# Reshaping a minibinder against the plasmid stabilization protein ParE

The starting design is an 83-residue minibinder that lays its second and third helices against ParE from Capnocytophaga. The target sequence may represent one domain of that protein.

Target sequence: MEEYEVILSSLANKEWLKVIDWYNDKREGLGFEVFDEIDEYLKRLKTLPYINRIVEGEIRLSTTPRFHFGIFYTVKTNTVFVIGIHNLREDYQDILRRI

Starting binder sequence: GDEEQLREQTRKLKALRSQIESEGLLEEIEHPYAFLNEQIAESEAVLAEPTEETLRSQLAEAEEAVKILAGFIRVGRERKAAQ

Predicted structure:
């Protein structure tokens, strides 16, 4: 069975942490629900790296159904590189230029 | 200099890795843990064949990684406690 390693960039990790903290500040524990949803969709990329469409160049976008976050990533040999995690209700053009 | 500072940040990253492992947080923060291991490996590769450019670049990355992983350790502890 082919599994891809999922690696988040420093910036993607920082964005993920900020989102968790922001939601926990809104309501205790809500950020952990955001964490769980994003973590679930990251895990899906281990076996289904090409399931999501290309939105720019080589950048693919996974969207989460409850909290509407985008996981922006590229696929290399045996590796999924996550380059951004962003609220899709906000401007994300900068992320599309990160590679 | 930058080489000495990168060695210090690498020691901090290894300490954070030991902390994640001893507290049973690996599965709680699986992807941050993978990122941590990549940063340690990259830092060690730079230290084995340092240049001024690679030292400066990797030092900045390692410093940021320390802050990020400290944050995810906190998140991991809180998630575990909330279960």
């Amino acid at each position: 069975m082919e599994e891809y390693e999922v690696i988040l960039s420093s910036l993607a990790n920082k964005e993920w942490l900020k989102v968790i903290d922001w939601y926990n500040d809104k309501r205790e524990g809500l950020g952990f629900e955001v964490f769980d949803e994003i973590d679930e969709y990251l895990k899906r990329l281990k076996t289904l790296p090409y399931i999501n469409r290309i939105v720019e160049g080589e950048i693919r976008l996974s969207t989460t159904p409850r909290f509407h976050f985008g996981i922006f990533y590229t696929v290399k040999t045996n590796t999924v590189f996550v380059i951004g995690i962003h609220n899709l209700r906000e401007d994300y053009q900068d992320i599309l230029r990160r590679i | 200099g930058d080489e000495e500072q990168l060695r210090e940040q690498t020691r901090k990253l290894k300490a954070l890795r030991s902390q994640i492992e001893s507290e049973g947080l690996l599965e709680e923060i699986e992807h941050p843990y993978a990122f941590l291991n990549e940063q340690i490996a990259e830092s060690e590769a730079v230290l084995a064949e340092p240049t001024e450019e690679t030292l400066r670049s990797q030092l900045a990355e390692a410093e940021e990684a320390v802050k990020i992983l400290a944050g995810f350790i906190r998140v991991g502890r809180e998630r575990k406690a909330a279960q």

On binder helix 2, His31, Pro32 and Phe35 meet a surface that includes target Val6, Leu8, Asn13, Trp16 and Leu42. On helix 3, Ile68, Phe72 and Val75 cover a patch that includes target Leu17, Ile20, Phe32 and Phe35. Salt bridges link the binder to target Lys14, Asp21, Asp36 and Lys46.

All structures and binding changes here are computed predictions, not experimental observations. Each step is compared with the incumbent, the best design so far, and substitutions are always in the binder.

## 1. Phe35Asn + Gly71Ile

Binder Phe35 rests against target Ser10 and Asn13, while binder Gly71 grazes target Leu17. Does Phe35Asn + Gly71Ile weaken or strengthen binding?

Prediction: It weakens binding greatly, and the incumbent stays. The complex has no reliable modelled arrangement, so new contacts cannot be read. Losing the ring or crowding the glycine's space could be responsible.

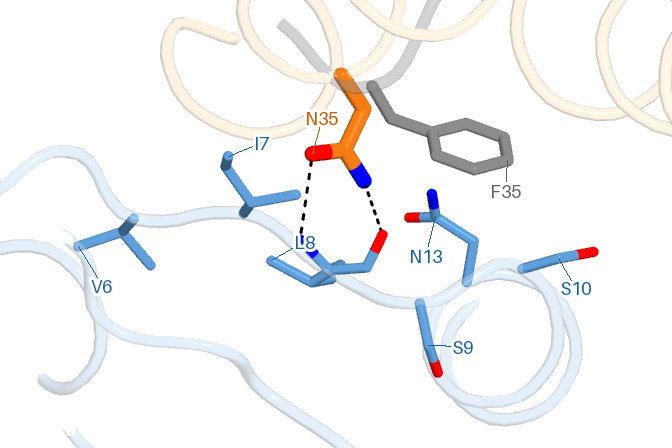
Phe35Asn near target Val6 through Ser10 and Asn13, with the old side chain gray, the new one orange and target residues blue. Here and below, any dashes link polar atoms that lie close in one sampled model; the text counts only contacts that most of the models share.

## 2. Glu78Ala

Glu78, on binder helix 3, leans on target Phe32. If the binder carried Glu78Ala, would binding get stronger?

Prediction: No, it would stay about the same, so the substitution is dropped. Alanine still reaches target Phe32, suggesting that the carboxylate adds little.

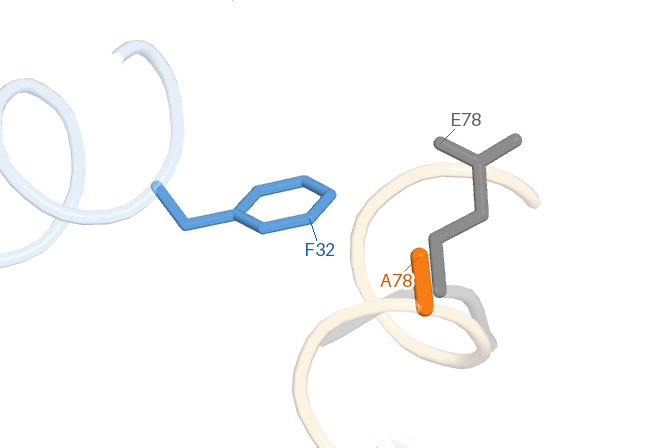
Glu78Ala beside target Phe32.

## 3. Arg74Phe

Arg74, on binder helix 3, forms a salt bridge with target Asp21. What is the verdict on Arg74Phe?

Prediction: Strongly detrimental, and not kept. Phenylalanine finds no lasting partner, and binder Glu38 loses touch with target Ile7. A ring cannot replace the charge pairing, which probably helps hold the binder in place.

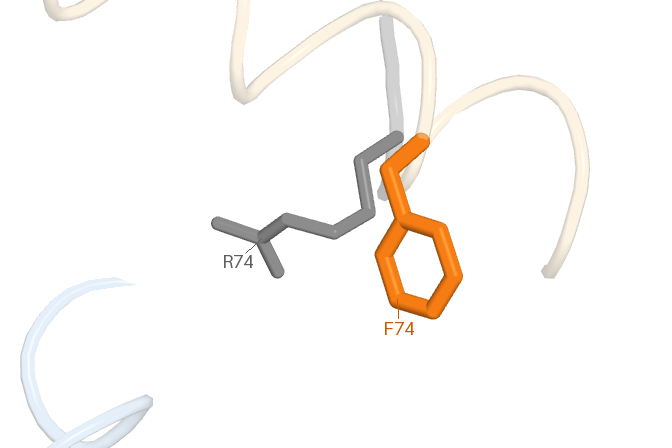
Arg74Phe, with the old binder overlaid on the new pose and no target residue near enough to draw.

## 4. Pro32Asn

Pro32, on binder helix 2, sits against target Trp16. Is Pro32Asn beneficial, detrimental or neutral?

Prediction: Beneficial, and it enters the incumbent. Asparagine trades the tryptophan contact for a hydrogen bond to target Asn13. Binder Ile29 now meets target Phe35, binder Phe72 reaches target Ile20, and binder Glu30 pairs with target Lys43, although binder His31 leaves target Leu8. The gain may reflect both the hydrogen bond and this resettling.

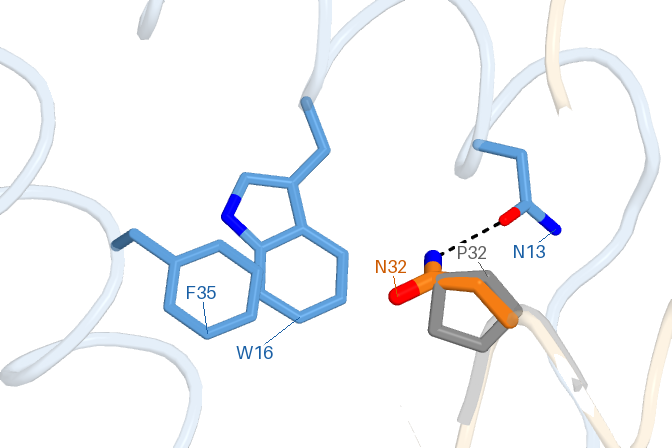
Pro32Asn with target Asn13, Trp16 and Phe35.

## 5. Thr54Ser

Thr54, on binder helix 3, has no persistent contact with the target. Does Thr54Ser weaken or strengthen binding?

Prediction: Neither; binding holds steady, and threonine stays. Serine makes no lasting contact either, so the missing methyl group probably goes unnoticed.

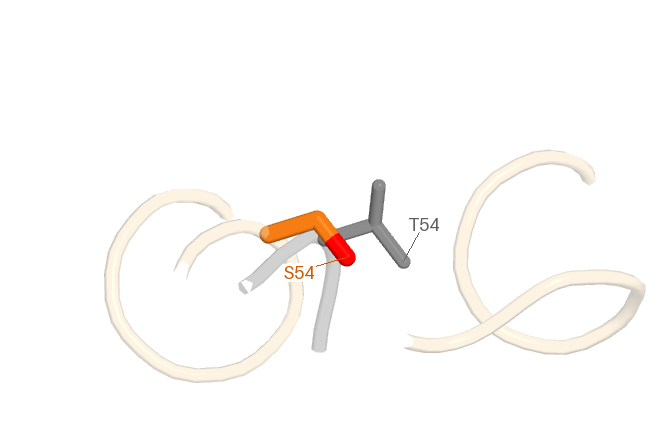
Thr54Ser, with no target residue near enough to draw.

## 6. His31Phe

His31, on binder helix 2, touches target Val6 and Leu42 and hydrogen-bonds to target Asp39. Would the binder hold more tightly with His31Phe?

Prediction: Yes, binding would get stronger, and the substitution is carried forward. The hydrogen bond goes, but the ring nestles among target Val6, Trp16, Leu42, Lys43 and Lys46. Lysine stems are nonpolar too, so this pocket seems to value a hydrophobic occupant above the polar bond.

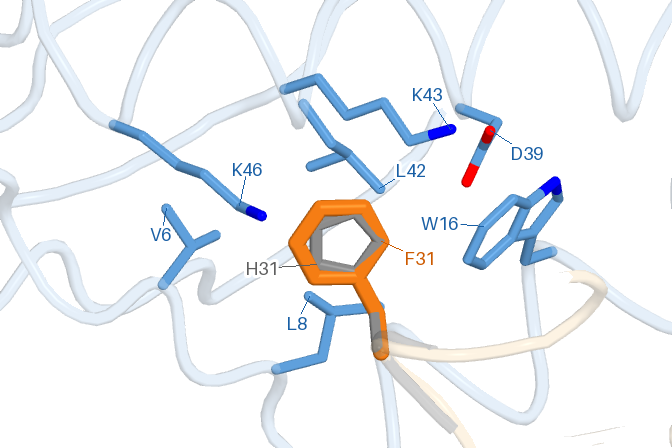
His31Phe among target Val6, Leu8, Trp16, Asp39, Leu42, Lys43 and Lys46.

## 7. Glu38Arg

Glu38, on binder helix 2, lies against target Ile7 and near the similarly charged target Glu5. What is the verdict on Glu38Arg?

Prediction: Neutral, so glutamate remains. Arginine keeps the Ile7 contact and removes the like-charge pairing, but forms no salt bridge. Any repulsion was probably mild, perhaps screened by water.

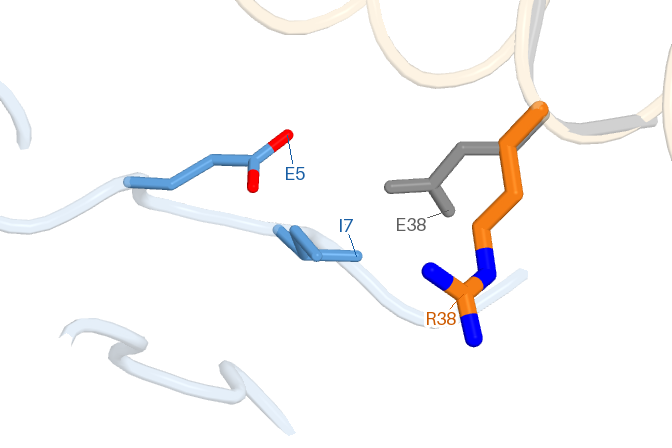
Glu38Arg beside target Glu5 and Ile7.

## 8. Gln39Met + Glu64Asp

Gln39, on binder helix 2, has no regular target partner. Glu64, on helix 3, lies along target Lys14 and forms a salt bridge with it. Which label fits Gln39Met + Glu64Asp: beneficial, detrimental or neutral?

Prediction: Neutral, and neither is kept. Methionine finds no partner, while the shorter aspartate retains the salt bridge without the packing, which may be enough.

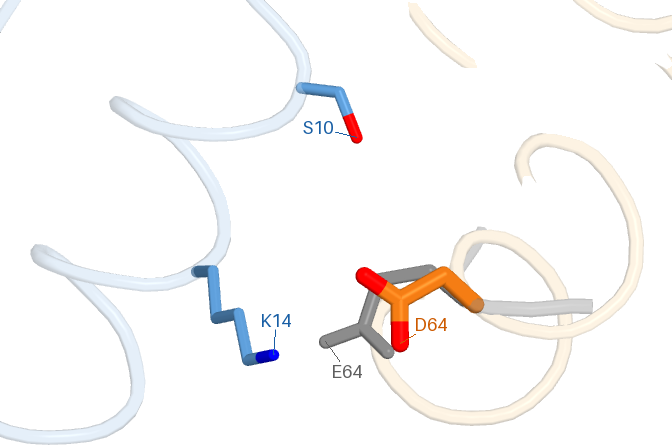
Glu64Asp beside target Ser10 and Lys14.

## 9. Glu28Pro

Glu28, on binder helix 2, only brushes target Phe35. Does Glu28Pro weaken or strengthen binding?

Prediction: Neither, and the incumbent stands. Proline makes the same faint contact. It often disrupts helices, but seems tolerated at this peripheral spot.

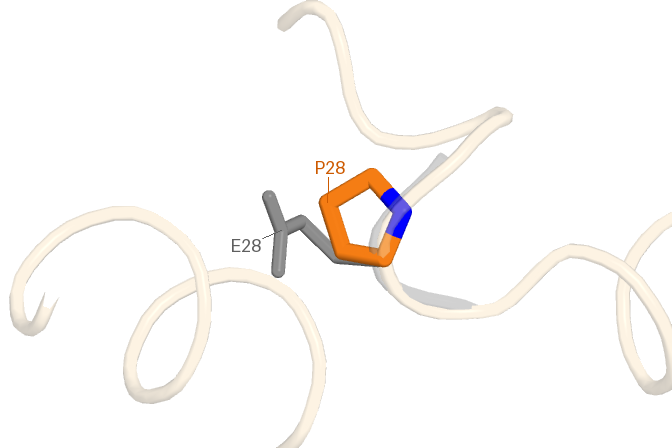
Glu28Pro, with no target residue near enough to draw.

## 10. Ile29Leu + Gly76Met

Ile29, on binder helix 2, touches target Phe35, while Gly76, on helix 3, makes no lasting contact. If the binder carried Ile29Leu + Gly76Met, would binding get stronger?

Prediction: Yes, and both join the incumbent. Leucine and methionine each contact target Phe35, while binder Val75 withdraws from it. Binder Glu30 loses its bridge to target Lys43, and binder Phe72 leaves target Asn13. Better hydrophobic cover of target Phe35 is a plausible cause, though neither substitution can be credited alone.

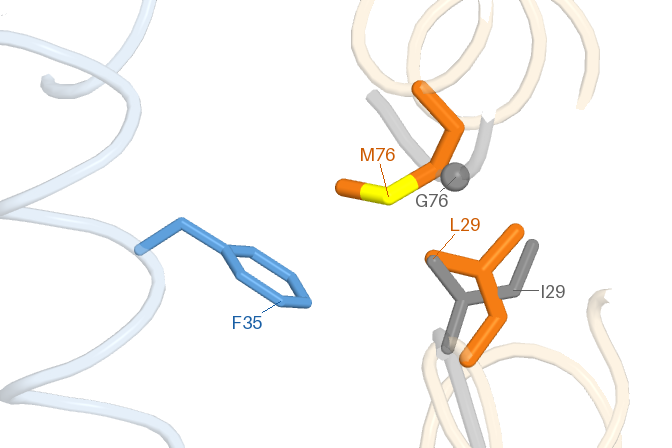
Ile29Leu + Gly76Met around target Phe35.

## 11. Phe31Tyr + Phe72Glu

Binder Phe31 fills the pocket of target Val6, Leu8, Trp16, Leu42, Lys43 and Lys46. Binder Phe72, on helix 3, covers target Trp16, Leu17 and Phe35. What is the verdict on Phe31Tyr + Phe72Glu?

Prediction: Strongly detrimental, and both are discarded. Tyrosine keeps most of the pocket contacts, but glutamate holds only target Leu17. Binder Leu29 and Val75 also lose target Phe35 and Ile20, respectively. A charge on this hydrophobic patch is the likelier culprit, but the pairing leaves that unproven.

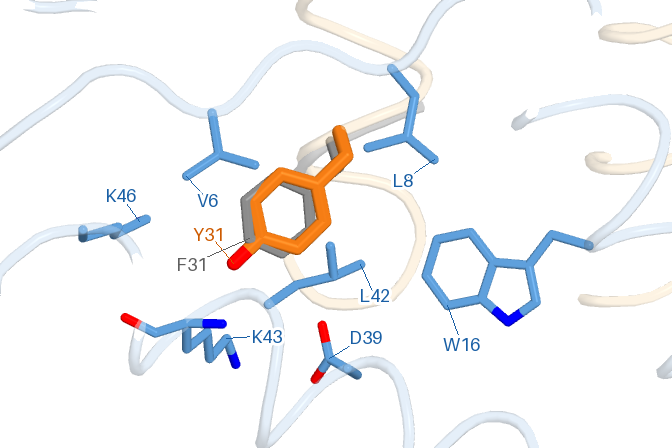
Phe31Tyr among target Val6, Leu8, Trp16, Asp39, Leu42, Lys43 and Lys46.

## 12. Glu64Met

Binder Glu64 meets target Lys14 through both packing and charge. Is Glu64Met beneficial, detrimental or neutral?

Prediction: Detrimental by a wide margin, so glutamate stays. Methionine contacts target Leu17 and Lys18 instead, and the binder shifts. Binder Asn32 loses its hydrogen bond to target Asn13, and binder Leu29 leaves target Phe35. The nonpolar side chain may draw the binder into a poorer position.

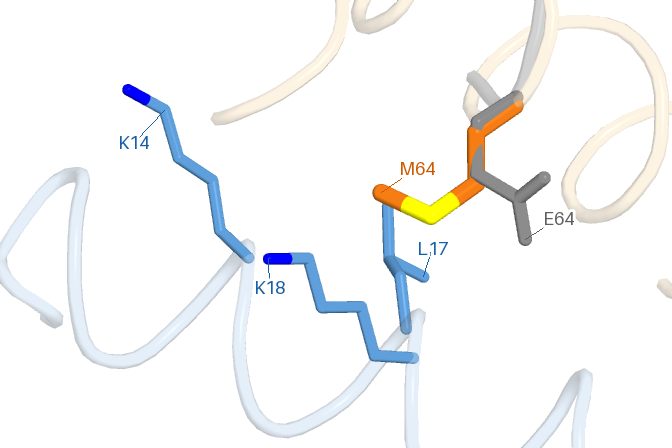
Glu64Met with target Lys14, Leu17 and Lys18, the old binder overlaid on the new pose.

## 13. Phe35Ala

Binder Phe35, on helix 2, lies over target Ser10 and Asn13. Does Phe35Ala weaken or strengthen binding?

Prediction: It weakens binding and is set aside. Alanine only skims target Leu8 and Asn13, and is probably too small to cover this surface.

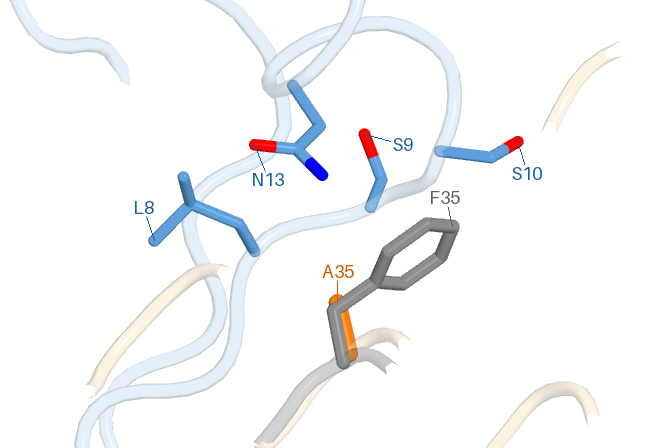
Phe35Ala beside target Leu8, Ser9, Ser10 and Asn13.

## 14. Phe72Leu

Binder Phe72 spans target Trp16, Leu17 and Phe35. Would Phe72Leu make binding stronger?

Prediction: No, it would weaken instead, and the ring is retained. Leucine touches target Phe32 and Phe35 in a shifted pose that breaks the hydrogen bond from binder Asn32 to target Asn13. Like glutamate earlier, it misses target Trp16, suggesting that the site needs a broad ring as well as hydrophobicity.

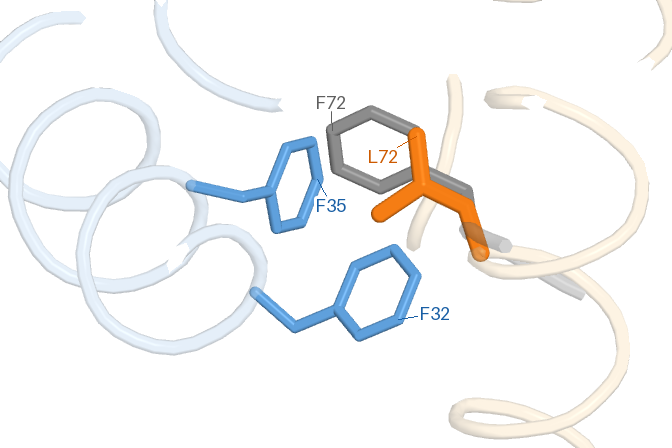
Phe72Leu with target Phe32 and Phe35, the old binder overlaid on the new pose.

## 15. Glu64Gln

Binder Glu64 runs alongside target Lys14, pairing with its charge. What is the verdict on Glu64Gln?

Prediction: Neutral, and not adopted. Glutamine has no salt bridge and only light contact with target Ser10 and Lys14. The bridge therefore looks dispensable. With aspartate also tolerated and methionine costly, polarity seems to matter more than charge.

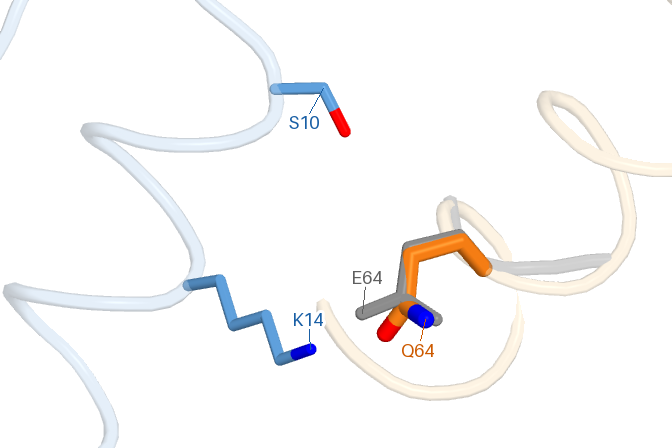
Glu64Gln beside target Ser10 and Lys14.

## 16. Arg79Tyr

Arg79, on binder helix 3, rests on target Phe32 and forms a salt bridge with target Asp36. Which label suits Arg79Tyr: beneficial, detrimental or neutral?

Prediction: Neutral, so arginine stays. Tyrosine lies against both residues and hydrogen-bonds to target Asp36, apparently an even exchange.

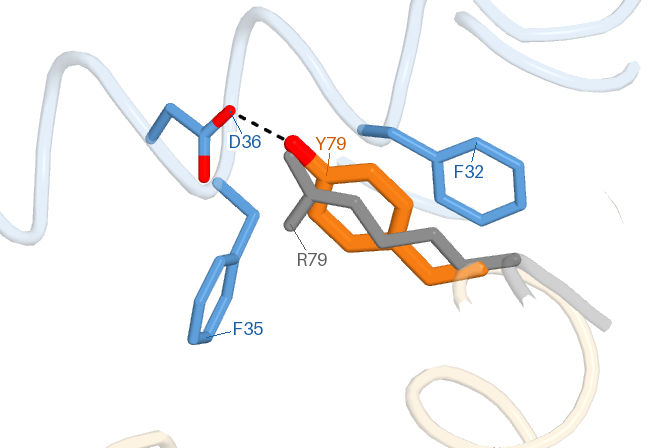
Arg79Tyr with target Phe32, Phe35 and Asp36.

## 17. Glu28Leu

Binder Glu28 makes glancing contact with target Phe35 and Asp39. Does Glu28Leu weaken or strengthen binding?

Prediction: Neither; the incumbent is unchanged. Leucine's contacts are just as faint. As with proline, the position seems too remote for its chemistry to count.

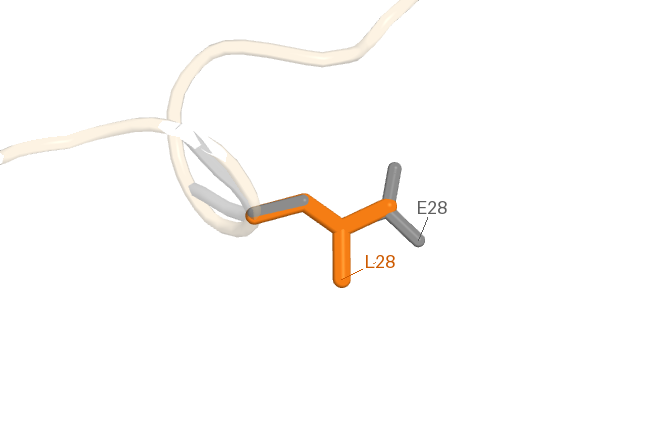
Glu28Leu, with no target residue near enough to draw.

## 18. Phe31Leu

Binder Phe31 sits among target Val6, Leu8, Trp16, Leu42, Lys43 and Lys46. If the binder carried Phe31Leu, would binding get stronger?

Prediction: No, it would stay about the same, and phenylalanine remains. Leucine keeps target Leu8, Leu42 and Lys43, while binder Glu30 regains its bridge to that lysine, perhaps offsetting the lost contacts. The pocket appears to want a hydrophobic side chain without requiring a ring.

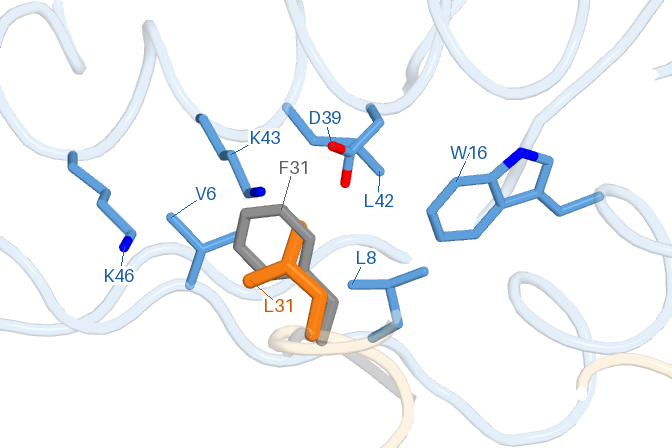
Phe31Leu among target Val6, Leu8, Trp16, Asp39, Leu42, Lys43 and Lys46.

## 19. Phe35Leu

Binder Phe35 covers target Ser10 and Asn13. What is the verdict on Phe35Leu?

Prediction: Neutral, and not carried forward. Leucine preserves both contacts, and binder Glu38 is no longer close to target Glu5. Since alanine falls short here, bulk probably matters more than aromaticity.

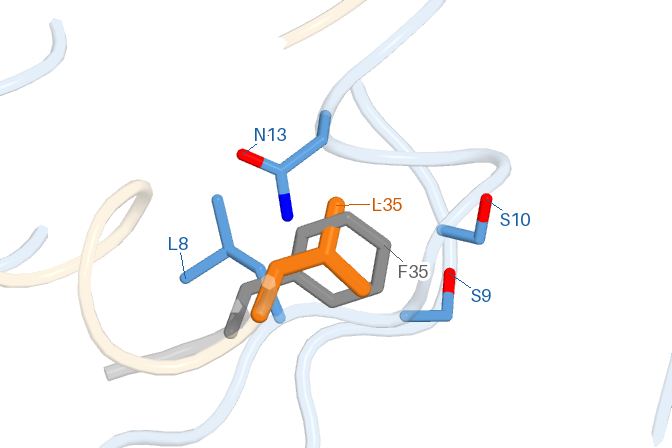
Phe35Leu beside target Leu8, Ser9, Ser10 and Asn13.

## What the target wants from a binder

The best design is the incumbent from step 10, carrying Ile29Leu + His31Phe + Pro32Asn + Gly76Met. It is predicted to bind far better than the starting design, with a confidently modelled interface.

Final binder sequence: GDEEQLREQTRKLKALRSQIESEGLLEELEFNYAFLNEQIAESEAVLAEPTEETLRSQLAEAEEAVKILAGFIRVMRERKAAQ

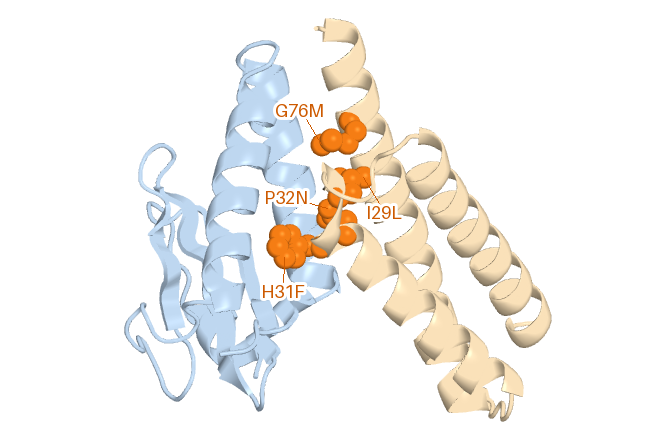
The final complex, with the target pale blue, the binder pale orange and side chains that differ from the start as orange spheres.

The predictions favor a hydrophobic center. Binder position 72 does best with phenylalanine across target Trp16, Leu17 and Phe35. Phenylalanine or leucine serves at binder position 31, in the pocket by target Leu8 and Leu42, and at position 35, over target Ser10 and Asn13. Binder Leu29 and Met76 are favored as a pair around target Phe35. Binder Ile68 and Val75 also line the interface but are untested.

Around that center, the predictions favor binder Asn32 bonding to target Asn13, binder Arg74 paired with target Asp21, and a polar residue at binder position 64 near target Lys14. Binder positions 28, 38, 54, 78 and 79 tolerate the substitutions tried without a predicted gain.

The changes to avoid, on these predictions, are shrinking binder Phe35 to alanine, replacing the ring at position 72 with leucine or probably a charge, and making position 64 or 74 hydrophobic.